# Mutations in a nanobody designed against a tyrosine-type recombinase/integrase

Target sequence: MFCVNKKLGLRYYSLNEIKKVIQITQNLKHKTILVFIYSSGLRVSEVVKIKMNHIDIERKMLRVPQGKGKKDRYTILSDTALLYLRAYRSKYKIYEWLFPGRGEKHLSVRSVQKIFKKAVSKGI

Starting nanobody sequence: QVQLQESGGGLVQAGGSLRLSCAASGSKRSNLDMGWYRQAPGKQREFVAISIKNMIYNAGSVKGRFTISRDNAKNTVYLQMNSLEPEDTAVYYCNVDKHNPDYWGQGTQVTVSA

Computed backbone of the complex, before any changes:
């Protein structure tokens, strides 16, 4: 059982509830974001800052930079995350940020929180 | 080095069905990450479907009509295409996702007549 507590500003959810939220999300970009958060235990502030060069597809690893003066942490990319990453990369052009926002900036934390809140309201 | 052989393309009338096959050779590993793409005349290559282990994902444009499946023992993936429409006319390419670079087949032509 995997729980996503406080990372998304959301309450405690069971594995099945989170899977249902992901299943009902239609937008591929949004679904990929949710899968990354869920399967790799990422904070919302971390997922929005992912770049392609942080991902090692062969080793199935994601490097998560921790900020100035702190050592990077690494987490595993599940096969489900890799499936959605492959589908996402096939549909969207990736420049600097894996999940772009407006202009050349990364997606905002607020936008991700809205995506999750909307999905929760529809499926839970 | 992986080599890919697509087959099963051809000419079919609208509403018809085709089943594409793609066999991968040159790899001792089973369970390759394989998928299908297509390129219509004058358009960019388009993602169709992917299979990773026992998981699949189909593009929204073909959801409900196309189904990817696989035989891991043979390193072969299939694309069952039903309810074909003229806009499905394209060269269909098989792909194996490797870390550097991806491997592509030569493609198989699918032509859907009205």
């Amino acid at each position: 059982m995997f729980c996503v507590n406080k990372k998304l500003g959301l309450r405690y959810y069971s594995l099945n509830e989170i899977k249902k939220v992901i299943q009902i999300t239609q937008n591929l970009k949004h679904k990929t974001i949710l899968v990354f958060i869920y399967s790799s235990g990422l904070r919302v502030s971390e997922v929005v800052k992912i770049k392609m060069n942080h991902i090692d597809i062969e080793r199935k690893m994601l490097r998560v930079p921790q900020g100035k003066g702190k050592k990077d942490r690494y987490t595993i990319l599940s096969d489900t995350a890799l499936l959605y990453l492959r589908a996402y990369r096939s549909k969207y052009k990736i420049y600097e940020w894996l999940f772009p926002g407006r202009g050349e900036k990364h997606l905002s934390v607020r936008s991700v929180q809205k995506i999750f809140k909307k999905a929760v309201s529809k499926g839970i | 080095q992986v080599q890919l052989q697509e087959s099963g393309g051809g000419l079919v009338q609208a509403g018809g069905s085709l089943r594409l096959s793609c066999a991968a050779s040159g790899s001792k590993r089973s369970n390759l990450d394989m998928g299908w793409y297509r390129q219509a005349p004058g358009k960019q290559r388009e993602f169709v479907a992917i299979s990773i282990k026992n998981m699949i994902y189909n593009a929204g444009s073909v959801k409900g009509r196309f189904t990817i499946s696989r035989d891991n023992a043979k390193n072969t993936v299939y694309l069952q295409m039903n309810s074909l429409e003229p806009e499905d006319t394209a060269v269909y390419y098989c792909n194996v996702d490797k870390h550097n670079p991806d491997y592509w087949g030569q493609g198989t032509q699918v032509t859907v007549s009205a």

The target is a tyrosine-type recombinase/integrase from Iocasia fonsfrigidae, possibly a single domain of it. The site centres on a helical stretch from D79 to S90, which mixes nonpolar side chains with charged ones. Helical L28 and loop residues around K60 lie nearby. Numbering runs sequentially along each chain and follows no antibody scheme.

In the starting nanobody, CDR2 lies along the target helix, framework residues Y37 and F47 meet it around target S90, and CDR3 residues N95, D97 and D102 make polar contacts with target R86. All structures and changes in binding described here are computational predictions, and none has been confirmed by measurement.

## I50→L, H99→Y and D102→L

Combining I50→L in CDR2 with H99→Y and D102→L in CDR3 has a negative predicted effect. Originally, binder I50 rests against target L83 and R86, binder H99 has no steady partner, and binder D102 forms a salt bridge with R86. The mutant cannot be placed reliably on the target. Losing the charge pair may contribute, but the mutations cannot be separated, and the starting design is retained.

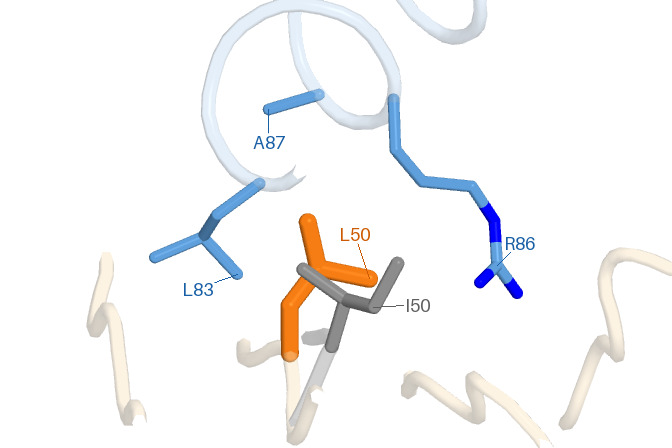
I50→L beside target L83, R86 and A87, with the old side chain in gray, the new one in orange and target residues in blue. Only one of the repeated predictions is pictured each time, with dashes for its possible hydrogen bonds; only those that persist from model to model count as bonds in the text.

## I52→V

The CDR2 mutation I52→V is predicted to strengthen binding. Valine is one carbon smaller than isoleucine, yet touches the same target residues, D79, L82 and L83. Elsewhere, binder D33 gains a backbone hydrogen bond to target R86. The smaller side chain may let the nanobody settle more comfortably against the helix. This mutant becomes the best design so far.

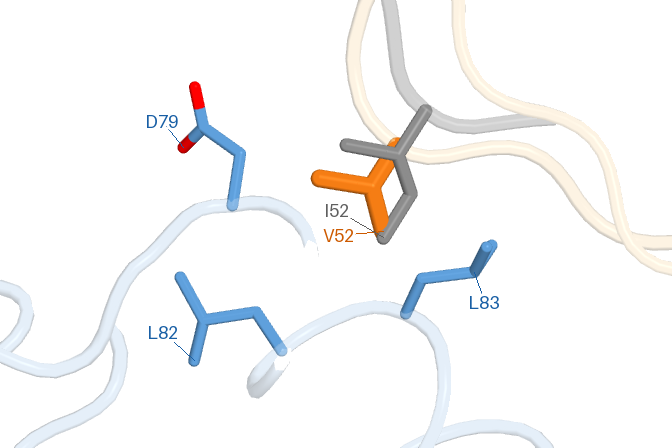
I52→V with target D79, L82 and L83.

## Y57→L

Y57→L, also in CDR2, is predicted to be tolerated, with little net change. The tyrosine spans target L28, L83, Y84 and A87, whereas leucine reaches only L83 and Y84. Binder F47 shifts from target S90 to A87, binder Y37 loses its hydrogen bond to S90, and binder H99 leaves target I57. A sizeable nonpolar side chain seems sufficient here despite the narrower coverage. The mutation is not carried forward.

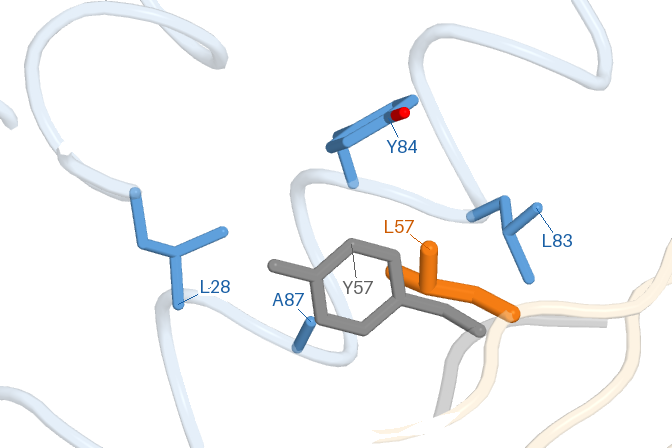
Y57→L with target L28, L83, Y84 and A87.

## V52→N

V52→N is predicted to be severely damaging. Valine sits against target D79, L82 and L83, while the asparagine mutant has no dependable binding pose. The two side chains are similar in size, so the likely problem is polarity: an amide pressed against leucine side chains gives up water without gaining hydrogen bonds. Valine stays.

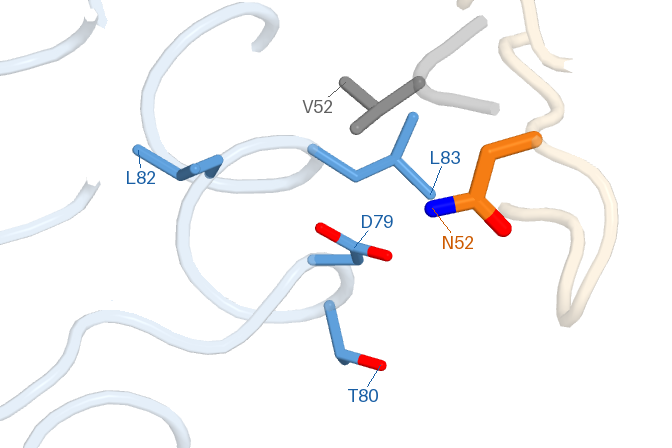
V52→N near target D79, T80, L82 and L83.

## K53→N

With K53→N in CDR2, the prediction is essentially unchanged. Lysine lies against target D79 and forms a salt bridge with it, but also approaches the like charge of target K60. Asparagine hydrogen-bonds to D79 instead. Weaker attraction and relief from repulsion may roughly cancel, and K53 is kept.

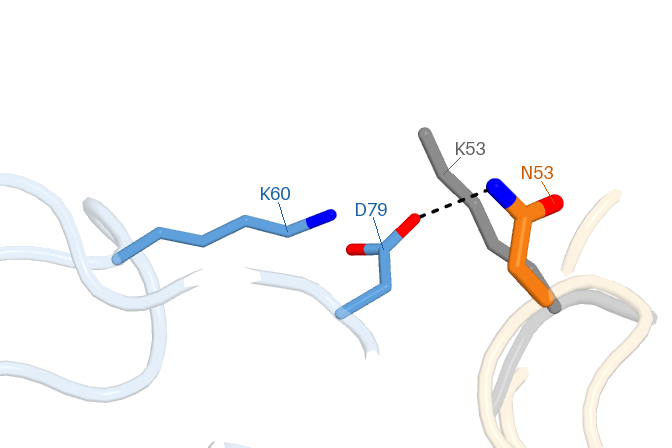
K53→N with target K60 and D79.

## K53→H and H99→E

The mutant carrying K53→H and H99→E comes out far behind in the prediction. In the best design so far, binder K53 pairs with target D79, while binder H99 now touches target I57 and hydrogen-bonds to R89. No reliable complex emerges for the mutant, which is dropped. Since asparagine is tolerated at position 53, the lost salt bridge alone is an unlikely cause. Histidine may fit poorly there, or the glutamate may be repelled by target D56 and E58.

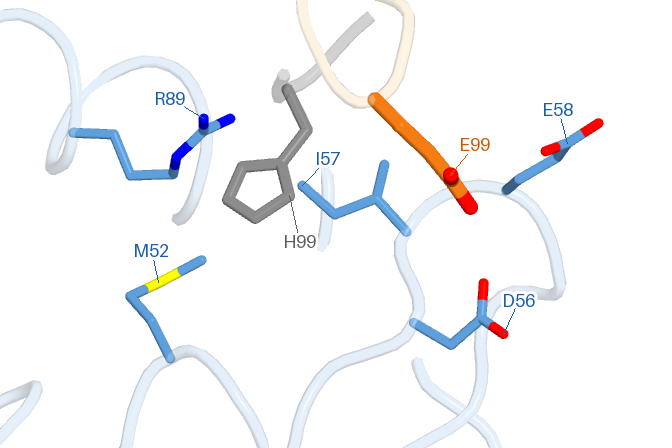
H99→E near target D56, I57, E58 and R89.

## D33→N, Y57→F and N95→S

Together, D33→N, Y57→F and N95→S, one in each CDR, greatly underperform in silico and are not kept. Before mutation, binder N95 hydrogen-bonds to target R86, binder D33 has a backbone hydrogen bond to it, and binder Y57 covers the patch around target Y84. Each change is chemically modest, yet the mutant's placement is uncertain. Disturbing the arginine's surroundings is a possible cause, though a role for the tyrosine hydroxyl cannot be excluded.

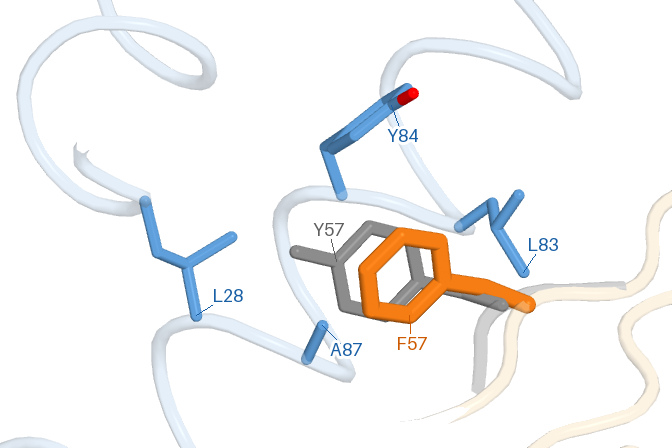
Y57→F laid onto the earlier design's pose, with target L28, L83, Y84 and A87.

## D33→E and N95→V

The predicted effect of D33→E with N95→V is strongly negative. Both original residues hydrogen-bond to target R86, and the mutant yields no trustworthy pose. Glutamate keeps the charge but extends it farther, while valine has no side-chain hydrogen-bonding group. This suggests that the polar groups around R86 need fairly precise placement. Neither mutation is adopted.

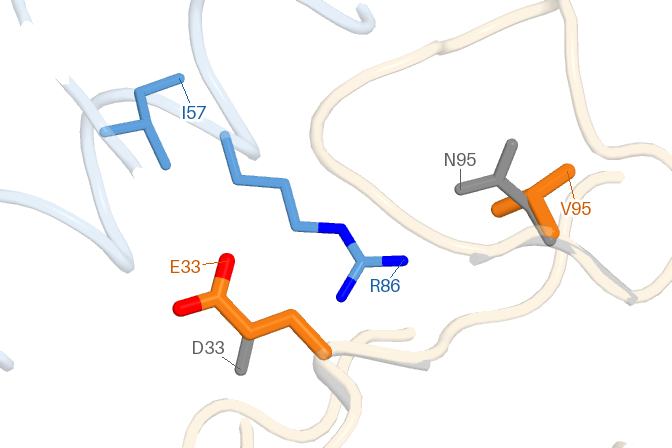
D33→E and N95→V superimposed on the earlier design's pose, with target I57 and R86.

## G35→P, S51→F and Y57→D

G35→P in CDR1, with S51→F and Y57→D in CDR2, is predicted to weaken binding sharply. Binder G35 only grazes target R86, binder S51 makes a backbone hydrogen bond to it, and binder Y57 lies on a largely nonpolar surface. With no credible pose for the mutant, the cause remains open. Proline could distort the backbone, phenylalanine could crowd its neighbours, and aspartate would bring charge to a hydrophobic patch. All are discarded.

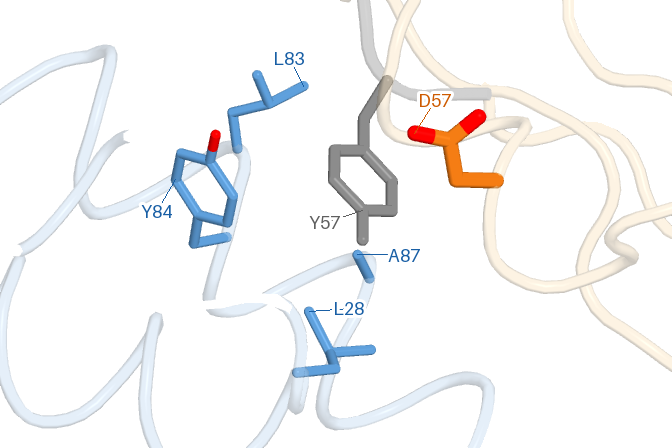
Y57→D overlaid on the earlier design's pose, beside target L28, L83, Y84 and A87.

## M55→L and D97→Q

Pairing M55→L in CDR2 with D97→Q in CDR3 is predicted to be advantageous. Leucine keeps methionine's contacts with target D79 and T80 and adds L83, which binder I50 no longer touches. Glutamine gives up aspartate's salt bridges to target R86 and R89, but still lies against R86 and hydrogen-bonds to it.

Binder D33 now packs against R86 and forms a salt bridge with it, while the backbone hydrogen bonds from binder D33 and M34 to this arginine disappear. Binder F47 also gains contact with target A87. The benefit may come from leucine's packing, the rearranged charge pairing or both. Both mutations enter the best design so far.

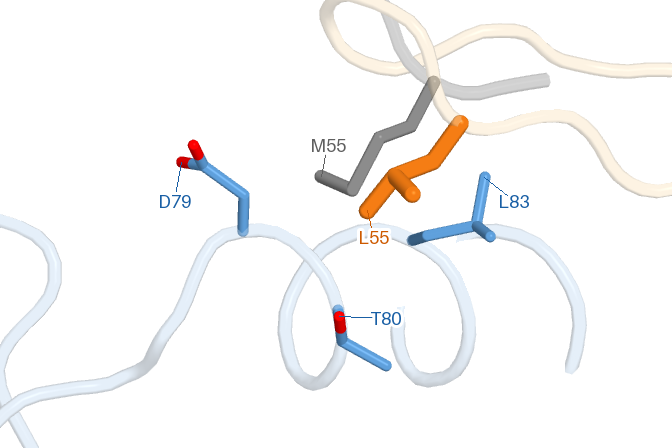
M55→L with target D79, T80 and L83.

## L55→F

L55→F underperforms by a wide margin in silico. Leucine fits against target D79, T80 and L83, but the phenylalanine mutant cannot be positioned with confidence. Both methionine and leucine are accommodated here, so the rigid ring is probably too bulky or unsuitably shaped, despite being hydrophobic. Leucine is retained.

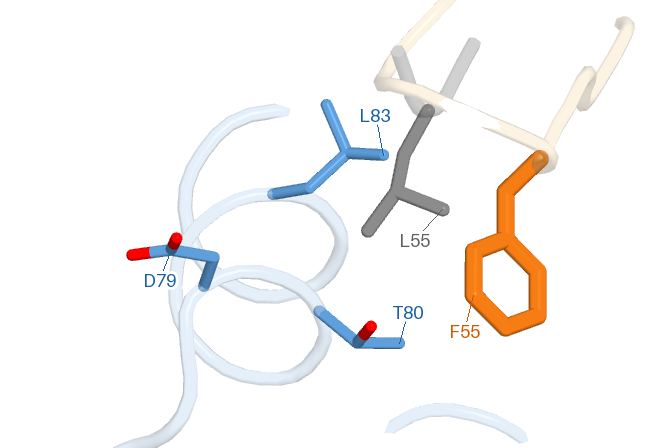
L55→F beside target D79, T80 and L83.

## D33→S, Y57→A and Q97→K

The combination of D33→S, Y57→A and Q97→K is predicted to be highly damaging. It removes the charge with which binder D33 pairs with target R86, and replaces the hydrogen-bonding binder Q97 with a positive residue that could repel that arginine. Alanine also strips away the ring covering target L28, L83, Y84 and A87. No reliable pose is available to distinguish these effects, and the mutant is set aside.

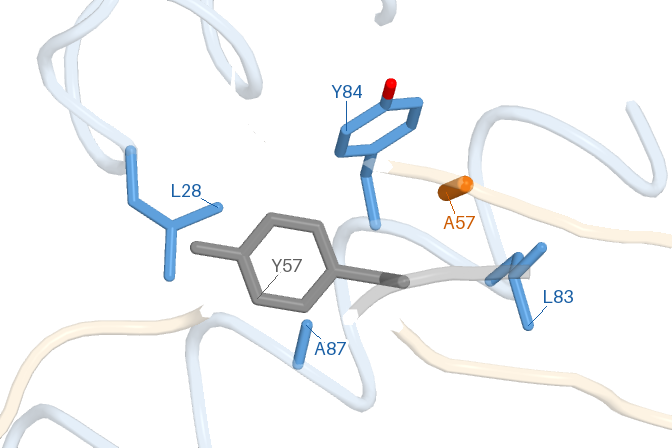
Y57→A near target L28, L83, Y84 and A87.

## N100→W, P101→D and D102→E

Changing consecutive CDR3 residues through N100→W, P101→D and D102→E puts the mutant far ahead in the prediction. In the preceding design none of them contacts the target steadily, including D102, whose initial salt bridge has lapsed. The tryptophan now nestles against target M52, I55, I57 and R89, while binder D101 and E102 have no steady partners. Binder H99 gains contact with target E58 and a backbone hydrogen bond to R86, although binder Y37 loses its hydrogen bond to target S90.

Covering a further hydrophobic patch with the large indole ring is a plausible explanation, but the neighbouring mutations may also help by reshaping the loop. All three are carried forward.

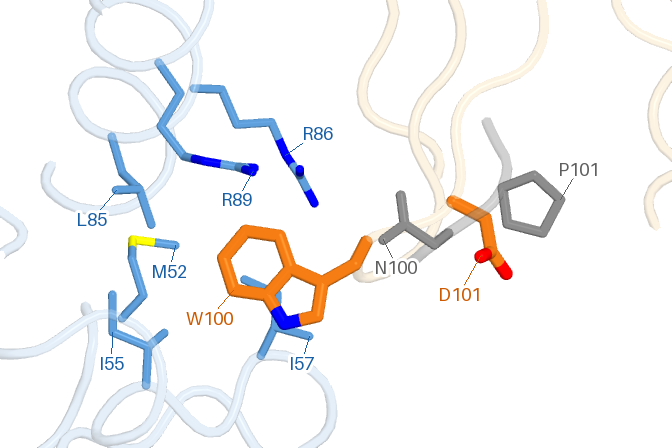
N100→W and P101→D with target M52, I55, I57, L85, R86 and R89.

## Y57→A

On its own, Y57→A is predicted to weaken binding. Alanine still touches target L83 and Y84 but loses L28 and A87. Nearby contacts shift: binder F47 moves from target S90 to L28, binder I50 replaces L55 against target L83, and binder Y37 hydrogen-bonds to the backbone of target A87. Leucine, tolerated in an earlier design, reaches the same residues as alanine, so the deficit probably reflects how little surface a methyl group buries. Y57 stays.

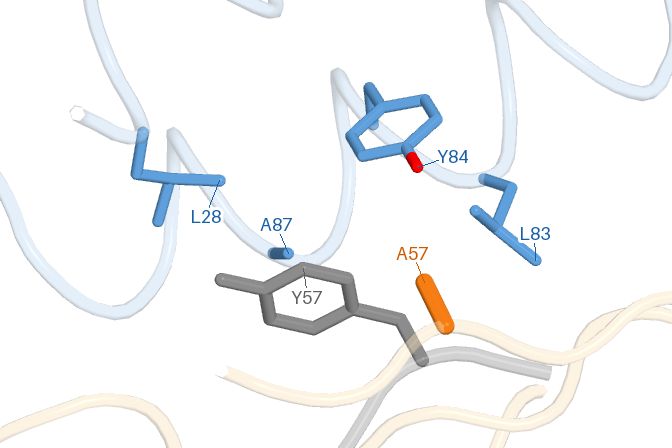
Y57→A with target L28, L83, Y84 and A87.

## D33→G, L55→W and Q97→W

D33→G, L55→W and Q97→W together have a strongly negative predicted effect. Binder D33 and Q97 normally engage target R86, and binder L55 sits against target D79, T80 and L83. The mutant has no well-defined pose and is not kept. Tryptophan at position 55 may crowd the helix, as inferred for phenylalanine, but replacing the arginine's polar partners could matter as much.

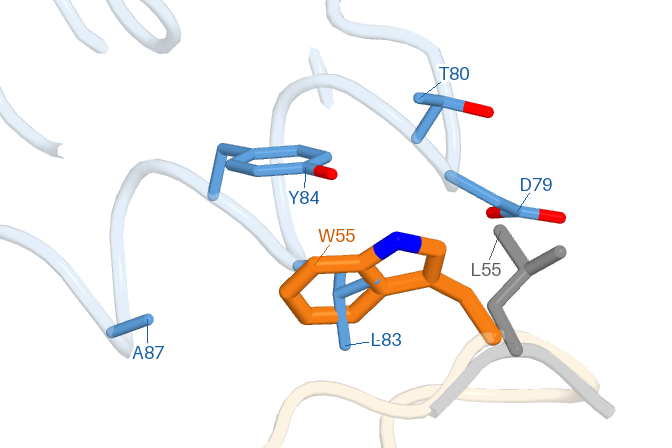
L55→W placed on the earlier design's pose, with target D79, T80, L83, Y84 and A87.

## I56→F

The CDR2 mutant I56→F comes out about level in the prediction. Either side chain only brushes target L83, which probably explains why a ring is acceptable here. Contacts appear elsewhere, between binder I50, V52 and W100 and target A87, D79 and L85 respectively, but bring no clear advantage. I56 is kept.

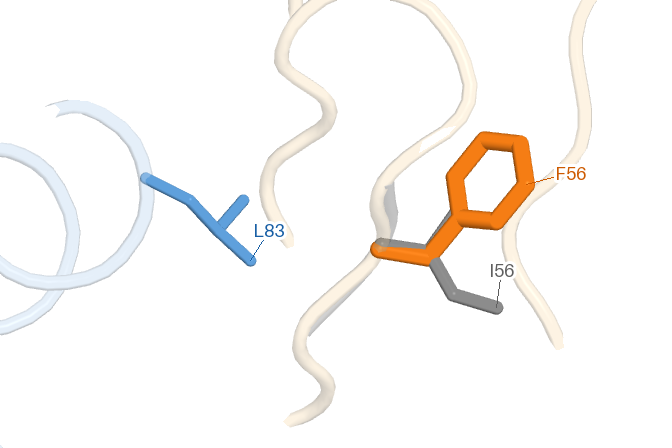
I56→F beside target L83.

## D33→T and Y57→R

The mutant with D33→T and Y57→R falls far behind in silico. Threonine cannot reproduce the salt bridge from binder D33 to target R86, and arginine puts a charge where tyrosine covers target L28, L83, Y84 and A87. Either could explain why no convincing complex is predicted, and neither is adopted.

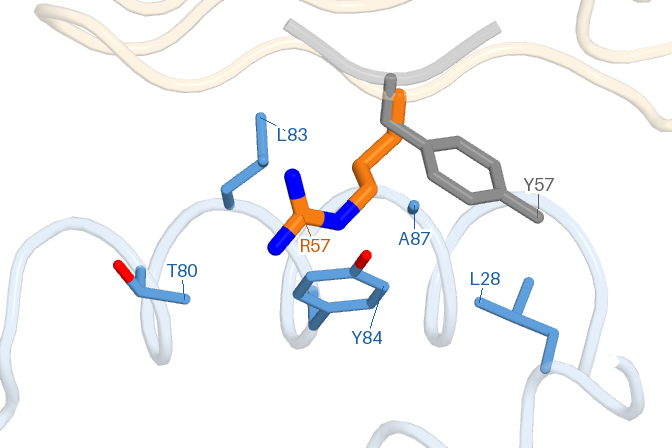
Y57→R laid onto the earlier design's pose, with target L28, T80, L83, Y84 and A87.

## The final design and what the target favors

The best design overall carries I52→V, M55→L, D97→Q, N100→W, P101→D and D102→E. It far outperforms the starting nanobody in silico, and its interface is predicted with confidence.

Final nanobody sequence: QVQLQESGGGLVQAGGSLRLSCAASGSKRSNLDMGWYRQAPGKQREFVAISVKNLIYNAGSVKGRFTISRDNAKNTVYLQMNSLEPEDTAVYYCNVQKHWDEYWGQGTQVTVSA

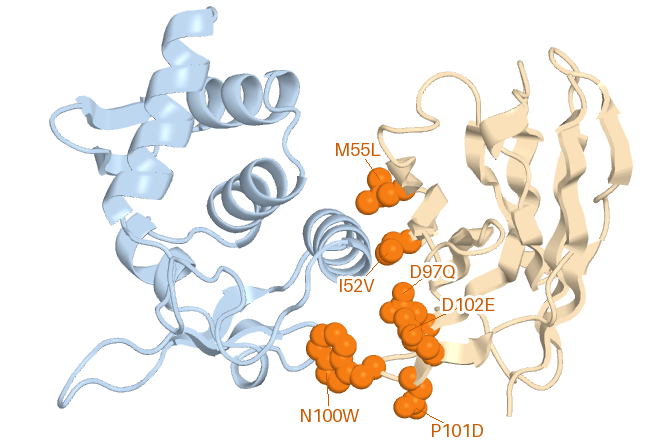
The final complex, with the target in pale blue, the binder in pale orange and side chains that differ from the start as orange spheres.

The predictions favor a binder that surrounds target R86 with polar partners and covers the hydrophobic surfaces near it. Binder D33 supplies the opposite charge, Q97 and H99 add hydrogen bonds, and I50 provides packing. Every mutant altered at binder position 33 or 95 fares much worse, although none changes either position alone.

Along the helix, the preferred binder residues are a small nonpolar valine at 52, an aliphatic leucine at 55 and a substantial hydrophobic side chain, tyrosine or leucine, at 57. Binder position 53 can meet target D79 with lysine or asparagine, and framework Y37 and F47 rest against target S90. In CDR3, the favored loop presents W100 to target M52, I55, I57 and R89, accompanied by binder D101 and E102.

On the binder, the predictions argue most directly against a polar amide at 52, an aromatic ring at 55 and truncation to alanine at 57. Combined mutations suggest, less firmly, avoiding charge at 57, an acidic residue at 99 and changes that deprive target R86 of an acidic partner.